Interviewer: The target is a bacterial DNA-binding transcriptional regulator of the XRE family: MKDYSILKNNFGLHIKKIREAKGFSLLEVDRRCDLDESNISKIENGKVNIQLSTIFELAKGLGVEPKELLDFEI

The starting nanobody, numbered sequentially, is: QLQLVESGGGLVQAGGSMRLSCAASGTIDDLLLGWHRQAPGKQRELVAKILVDLTVYDDSVKGRFTISRDNTKNTVYLQMNSLKVEDTAVYYCAAVDLEAGFEQYWGQGTQVTVSS

Designer: All structures and binding effects here are computed and would need experimental confirmation.

Interviewer: With binder swaps Val52 to Ile, Leu98 to Asn and Tyr105 to Phe, is the mutant predicted to bind more strongly or weakly?

Designer: Far more weakly, with no reliable pose. In the parent, the best design so far, Val52 touches target Leu52, Leu98 rests against target Ile50 and Ile55, and Tyr105 makes no steady contact. Polar Asn plausibly suits those isoleucines poorly, but its effect isn't isolated.

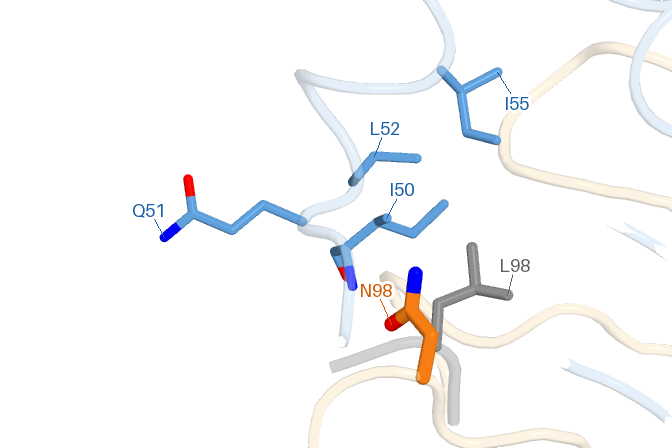
Leu98 to Asn, overlaid on the parent's pose, with the old side chain gray, the new orange, and target Ile50 and Ile55 blue. Throughout, dashed lines are the polar contacts of just the one model drawn; the text counts only contacts that most of the models share.

Interviewer: Is binder Phe102 to Asp better, worse or the same?

Designer: Far worse, as modelled, with no dependable placement. This CDR3 ring nestles among target Leu7, Lys8, Phe11, Ile50 and Phe72. A short, charged side chain probably cannot replace it in that largely hydrophobic pocket.

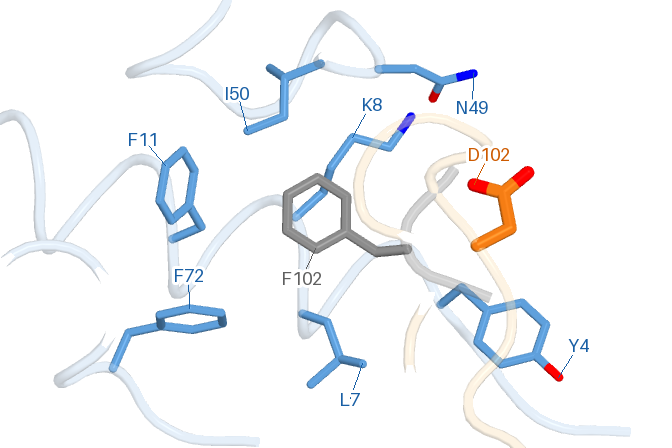
Phe102 to Asp, overlaid on the parent's pose, among target Leu7, Phe11 and Ile50.

Interviewer: Does binder Glu99 to Ser help or hurt?

Designer: Neither, by prediction, so the parent stays. This CDR3 residue keeps its backbone hydrogen bonds to target Asn49 and Ile50. Its contact with target Gln51 goes, as does binder His36's with target Ile74, apparently at little cost.

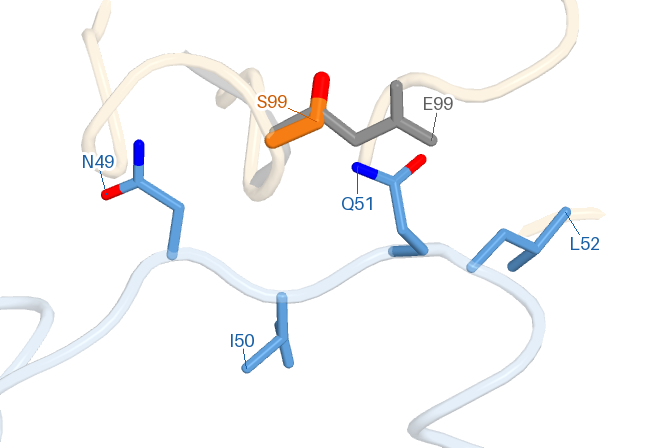
Glu99 to Ser beside target Asn49, Ile50 and Gln51.

Interviewer: Does Phe102 to Val make a stronger binder or a weaker one?

Designer: A far weaker one is predicted, without a credible pose. Valine is hydrophobic, but probably too short to fill the pocket around target Leu7 and Phe11.

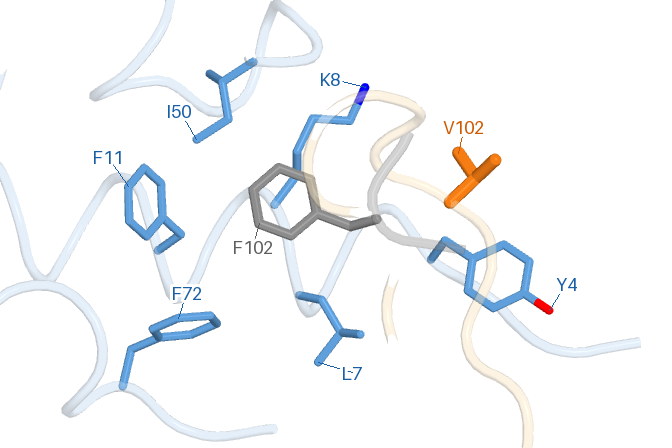
Phe102 to Val, overlaid on the parent's pose, near target Leu7, Phe11 and Phe72.

Interviewer: Is binder Glu103 to Trp better, worse or unchanged?

Designer: Worse, in the prediction. Glu103, in CDR3, lies against target Tyr4, whereas Trp finds no steady contact. Binder Gln104 also loses its backbone hydrogen bond to that tyrosine, suggesting the bulky ring disturbs the loop.

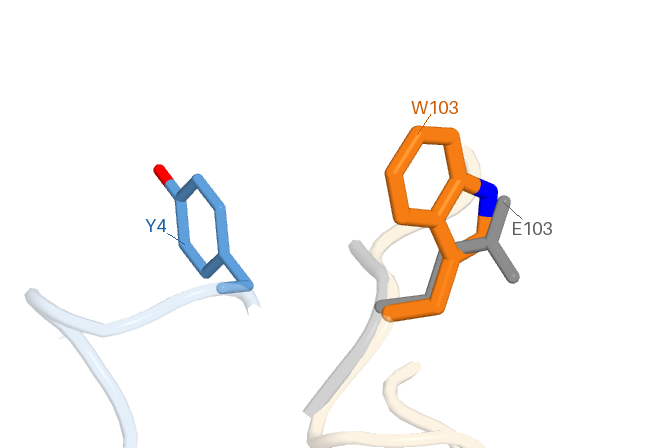
Glu103 to Trp beside target Tyr4.

Interviewer: Do binder Lys49 to Ile, Leu54 to Val and Gly101 to Gln help or hurt?

Designer: They hurt predicted binding badly and leave the pose uncertain. In the parent's CDR2, Lys49 hydrogen-bonds to the backbone of target Leu70 and Phe72, and Leu54 covers target Phe56, Pro66 and Lys67. Gly101's backbone bonds to target Asn49. Ile lacks lysine's donor group and Val has less reach than Leu, but any of the swaps could be responsible.

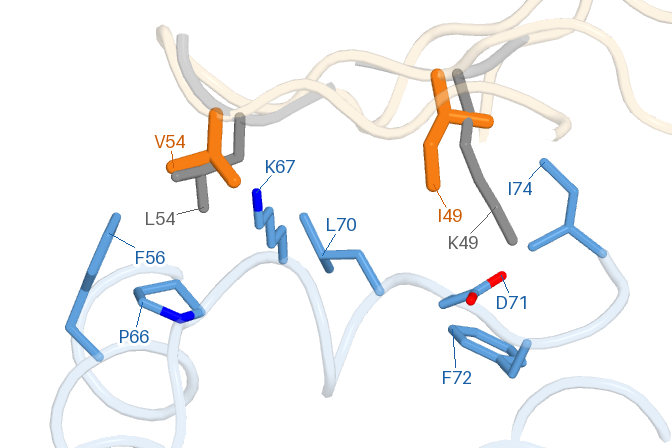
Leu54 to Val and Lys49 to Ile near target Phe56, Leu70 and Phe72.

Interviewer: Is the binder stronger or weaker with Lys49 to Trp?

Designer: Weaker, as computed. Trp keeps the bond to target Phe72 and the contact with Ile74, but drops the bond to Leu70. New contacts form elsewhere with target Asp71, Glu73 and Ile74, while others with Leu52, Phe72 and Tyr4 disappear, so the larger side chain may shift the binder.

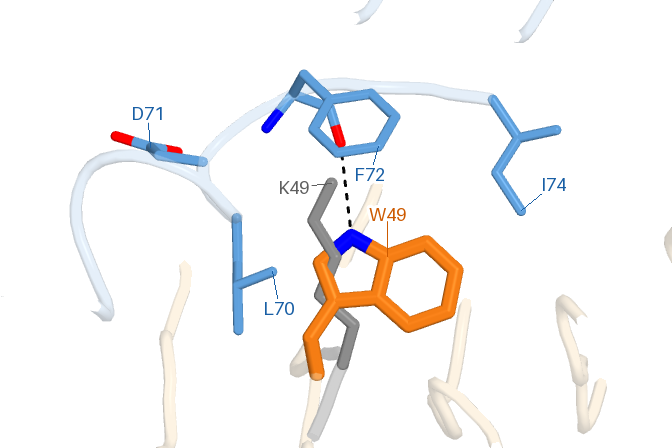
Lys49 to Trp beside target Leu70, Phe72 and Ile74.

Interviewer: Is the mutant with binder Leu51 to Phe, Leu54 to Phe and Phe102 to Trp better, worse or the same?

Designer: Far worse by prediction, with no trustworthy pose. The parent's Leu51, in CDR2, fits against target Leu52, Ile55 and Leu70. Each swap enlarges an already packed side chain, so crowding is plausible, though I can't say where.

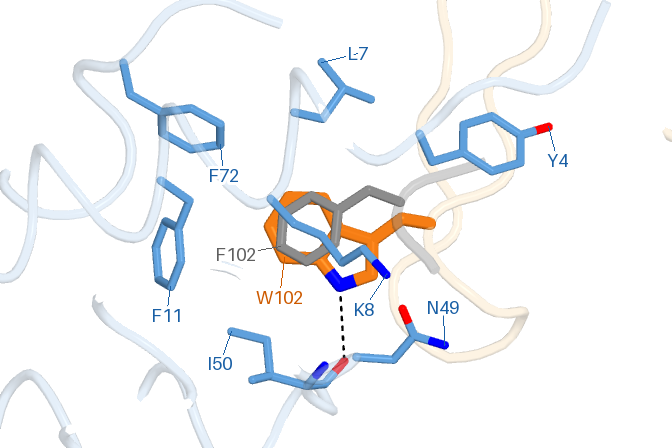
Phe102 to Trp among target Leu7, Phe11 and Ile50.

Interviewer: Does binder Glu99 to Ala help or hurt?

Designer: It helps predicted binding, and this mutant becomes the parent. The backbone bonds to target Asn49 and Ile50 persist, while contacts with target Gln51 and, elsewhere, Leu52 and Ile74 drop away. Ser keeps the same bonds without a gain, so the contacts don't explain alanine's advantage.

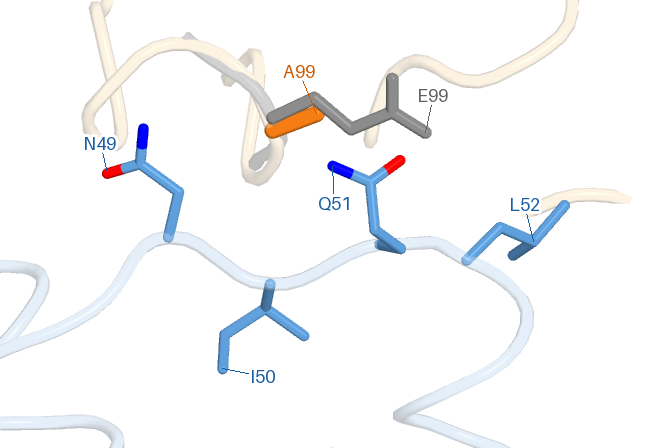
Glu99 to Ala beside target Asn49, Ile50 and Gln51.

Interviewer: Which describes Phe102 to Leu, a stronger binder than this parent or a weaker one?

Designer: A far weaker one, as modelled, with no convincing placement. Since Asp and Val also fare badly, the target's pocket seems to need the ring's size and flat shape as well as its hydrophobicity.

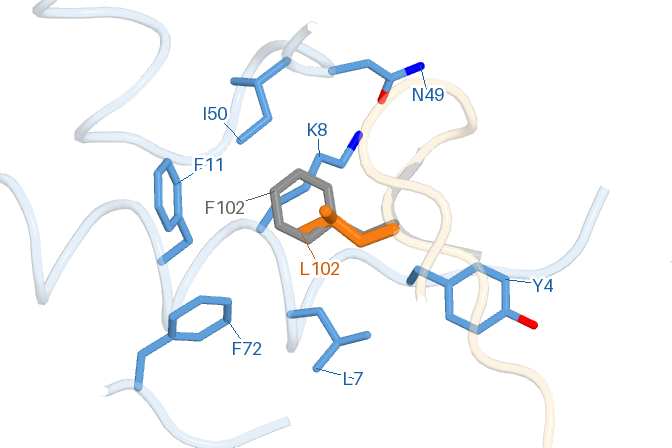
Phe102 to Leu, overlaid on the parent's pose, near target Leu7, Phe11 and Ile50.

Interviewer: Is binder Gly101 to His better, worse or the same?

Designer: About the same in the prediction, so Gly stays. The bond to target Asn49 survives, presumably because it uses the binder's backbone. Binder Val56 slips off target Leu70.

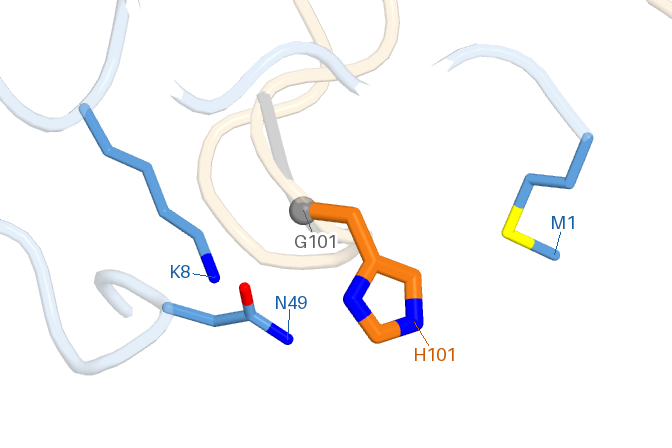
Gly101 to His near target Met1, Lys8 and Asn49.

Interviewer: Do binder Thr55 to Val, Gly101 to Arg and Glu103 to Asp help or hurt?

Designer: They're predicted to hurt. Position 55 only grazes target Lys67 either way. Arg101 keeps the bond to target Asn49 and reaches target Tyr4, but the shorter Asp103 hardly meets that tyrosine, and binder Gln104 loses both its packing and its bond there. That looser hold may be the cost.

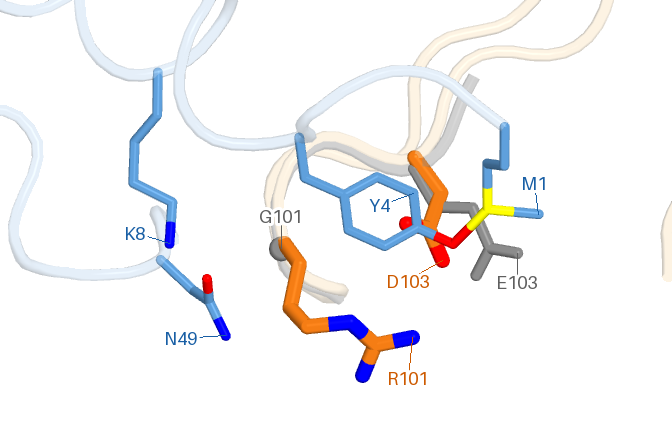
Gly101 to Arg and Glu103 to Asp near target Tyr4 and Asn49.

Interviewer: Is the binder stronger or weaker with Leu51 to Phe, Ala99 to Asp and Gln104 to Tyr?

Designer: Much weaker, as computed. Phe51 keeps leucine's partners, and Asp99 keeps its backbone bonds while touching target Gln51. Tyr104 still meets target Tyr4 and Leu7 but loses the backbone bond, and binder Val52 and Val56 leave target Leu52 and Leu70. The added rings may spoil the fit, though no swap can be singled out.

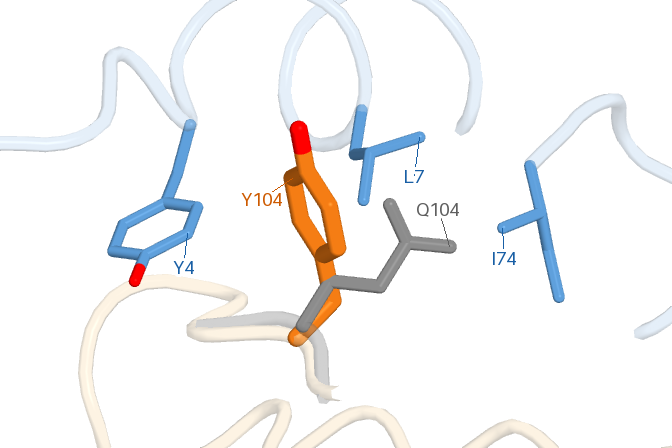
Gln104 to Tyr beside target Tyr4, Leu7 and Ile74.

Interviewer: Is binder Val56 to Ile better, worse or no different?

Designer: About the same, by prediction, so the parent stands. The extra carbon at this CDR2 position extends contact from target Leu70 to Asp71, without evident benefit.

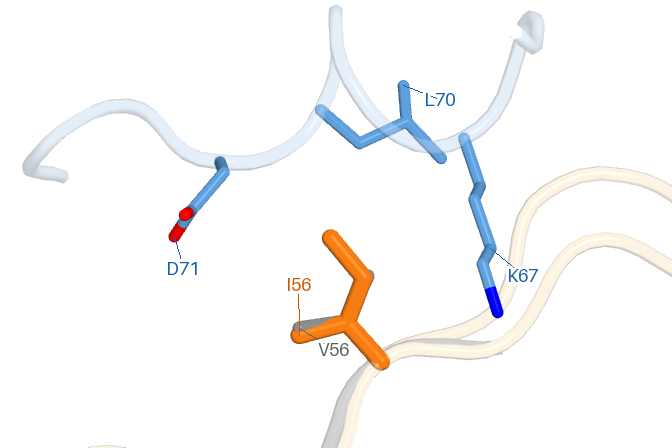
Val56 to Ile beside target Lys67, Leu70 and Asp71.

Interviewer: Does binder Leu98 to Met help or hurt?

Designer: It helps in the model and is carried forward. Both residues lie against target Ile50 and Ile55 and share a backbone hydrogen bond with Ile50. Flexible, unbranched Met may settle more comfortably, but the unchanged contacts don't establish why.

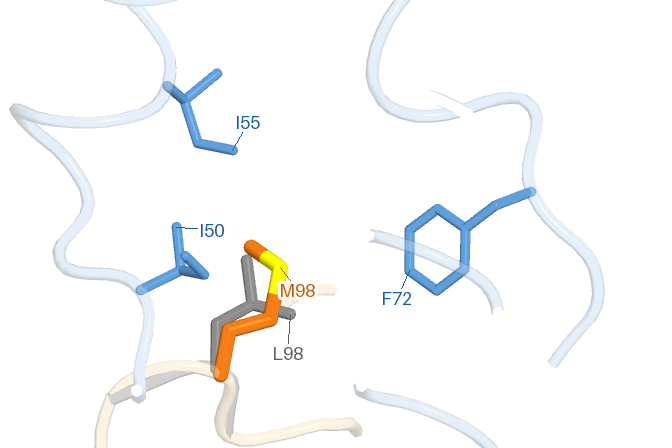
Leu98 to Met near target Ile50, Ile55 and Phe72.

Interviewer: Do Val56 to Ile, Val96 to Leu and Gln104 to Leu give a stronger or weaker binder?

Designer: A stronger one is predicted, and all three enter the parent. Ile56 rests on target Leu70 and Asp71, and position 96 trades target Ile74 for Phe72. Leu104 adds target Ile74 while keeping Tyr4, Leu7 and the backbone bond. Binder Leu32 and Phe102 give up target Leu70 and Phe72, respectively. Ile56 alone is neutral in the earlier parent, so the hydrophobic CDR3 swaps may matter more, though neither is isolated.

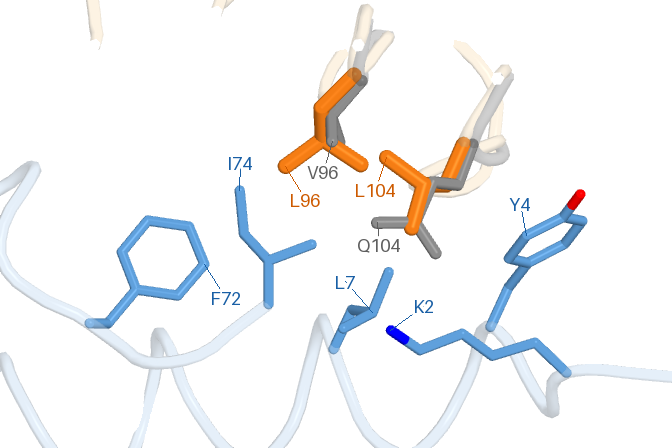
Gln104 to Leu and Val96 to Leu near target Tyr4, Leu7, Phe72 and Ile74.

Interviewer: Is binder Met98 to Tyr better, worse or the same?

Designer: Far worse, as predicted. Tyr keeps methionine's contacts and adds target Phe11 and Phe72, but binder Leu32 and Leu96 lose that Phe72, and Leu54 loses target Leu70. The ring seems to gain its contacts by displacing its neighbours.

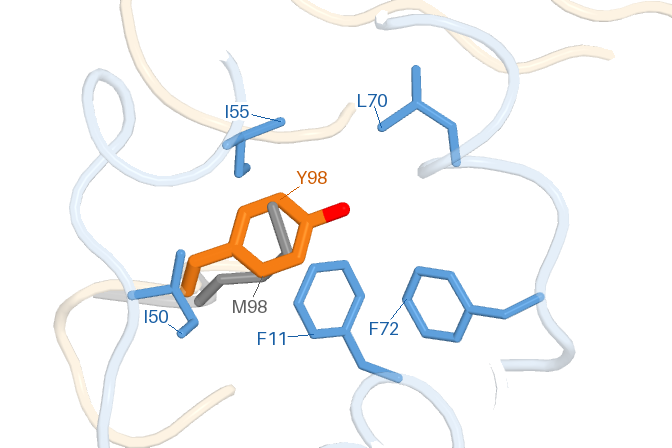
Met98 to Tyr among target Phe11, Ile50, Ile55 and Phe72.

Interviewer: Do binder Ala99 to Phe, Ala100 to Arg and Glu103 to Val help or hurt?

Designer: They hurt predicted binding greatly, and no reliable pose emerges. The parent's Ala99 bonds to target Asn49 and Ile50, Ala100 just brushes Asn49, and Glu103 leans on target Tyr4. Added bulk could distort CDR3, but the cause is unresolved.

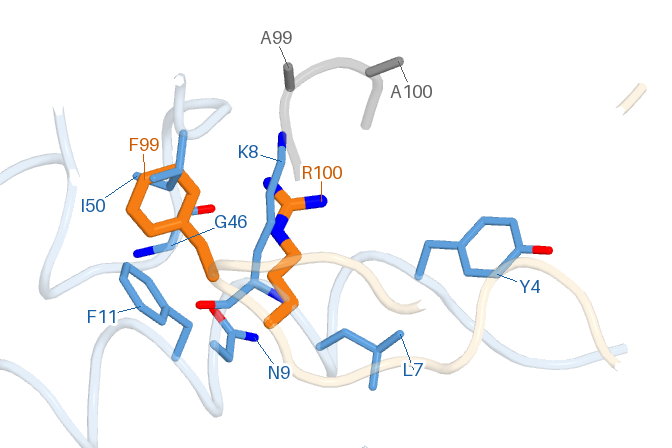
Ala99 to Phe and Ala100 to Arg, overlaid on the parent's pose, near target Lys8, Phe11 and Ile50.

Interviewer: Which design is best overall?

Designer: The binder carrying Val56 to Ile, Val96 to Leu, Leu98 to Met, Glu99 to Ala and Gln104 to Leu. It has a confidently modelled interface and is predicted to bind far better than the start: QLQLVESGGGLVQAGGSMRLSCAASGTIDDLLLGWHRQAPGKQRELVAKILVDLTIYDDSVKGRFTISRDNTKNTVYLQMNSLKVEDTAVYYCAALDMAAGFELYWGQGTQVTVSS

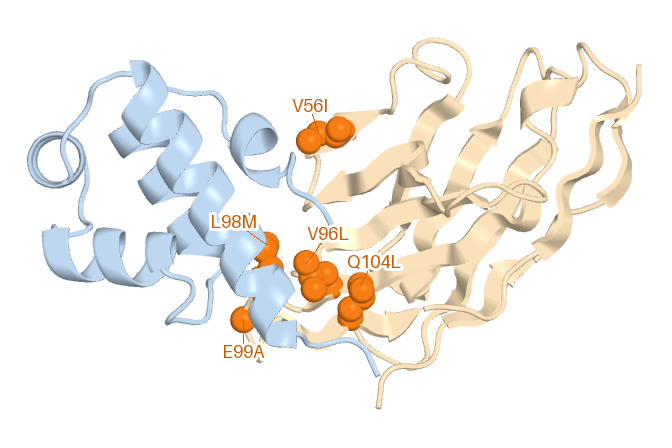
The final complex, with the target pale blue, the binder pale orange and the changed side chains as orange spheres.

Interviewer: What does this target want from a binder?

Designer: The predictions favor closely fitted hydrophobic side chains. In the binder's CDR3, that means Phe102 in the pocket around target Leu7 and Phe11, Met98 against target Ile50 and Ile55, and probably leucines at 96 and 104. Small Ala suits 99, where the backbone does the hydrogen bonding. In CDR2, they favor Lys49 bonding to the target's backbone and, on evidence from combined swaps only, leucines at 51 and 54.

They disfavor Asp, Val or Leu at binder position 102, Tyr at 98, and Trp at 49 or 103. They also favor preserving position 104's backbone bond to target Tyr4, since every mutant modelled as losing it fares worse.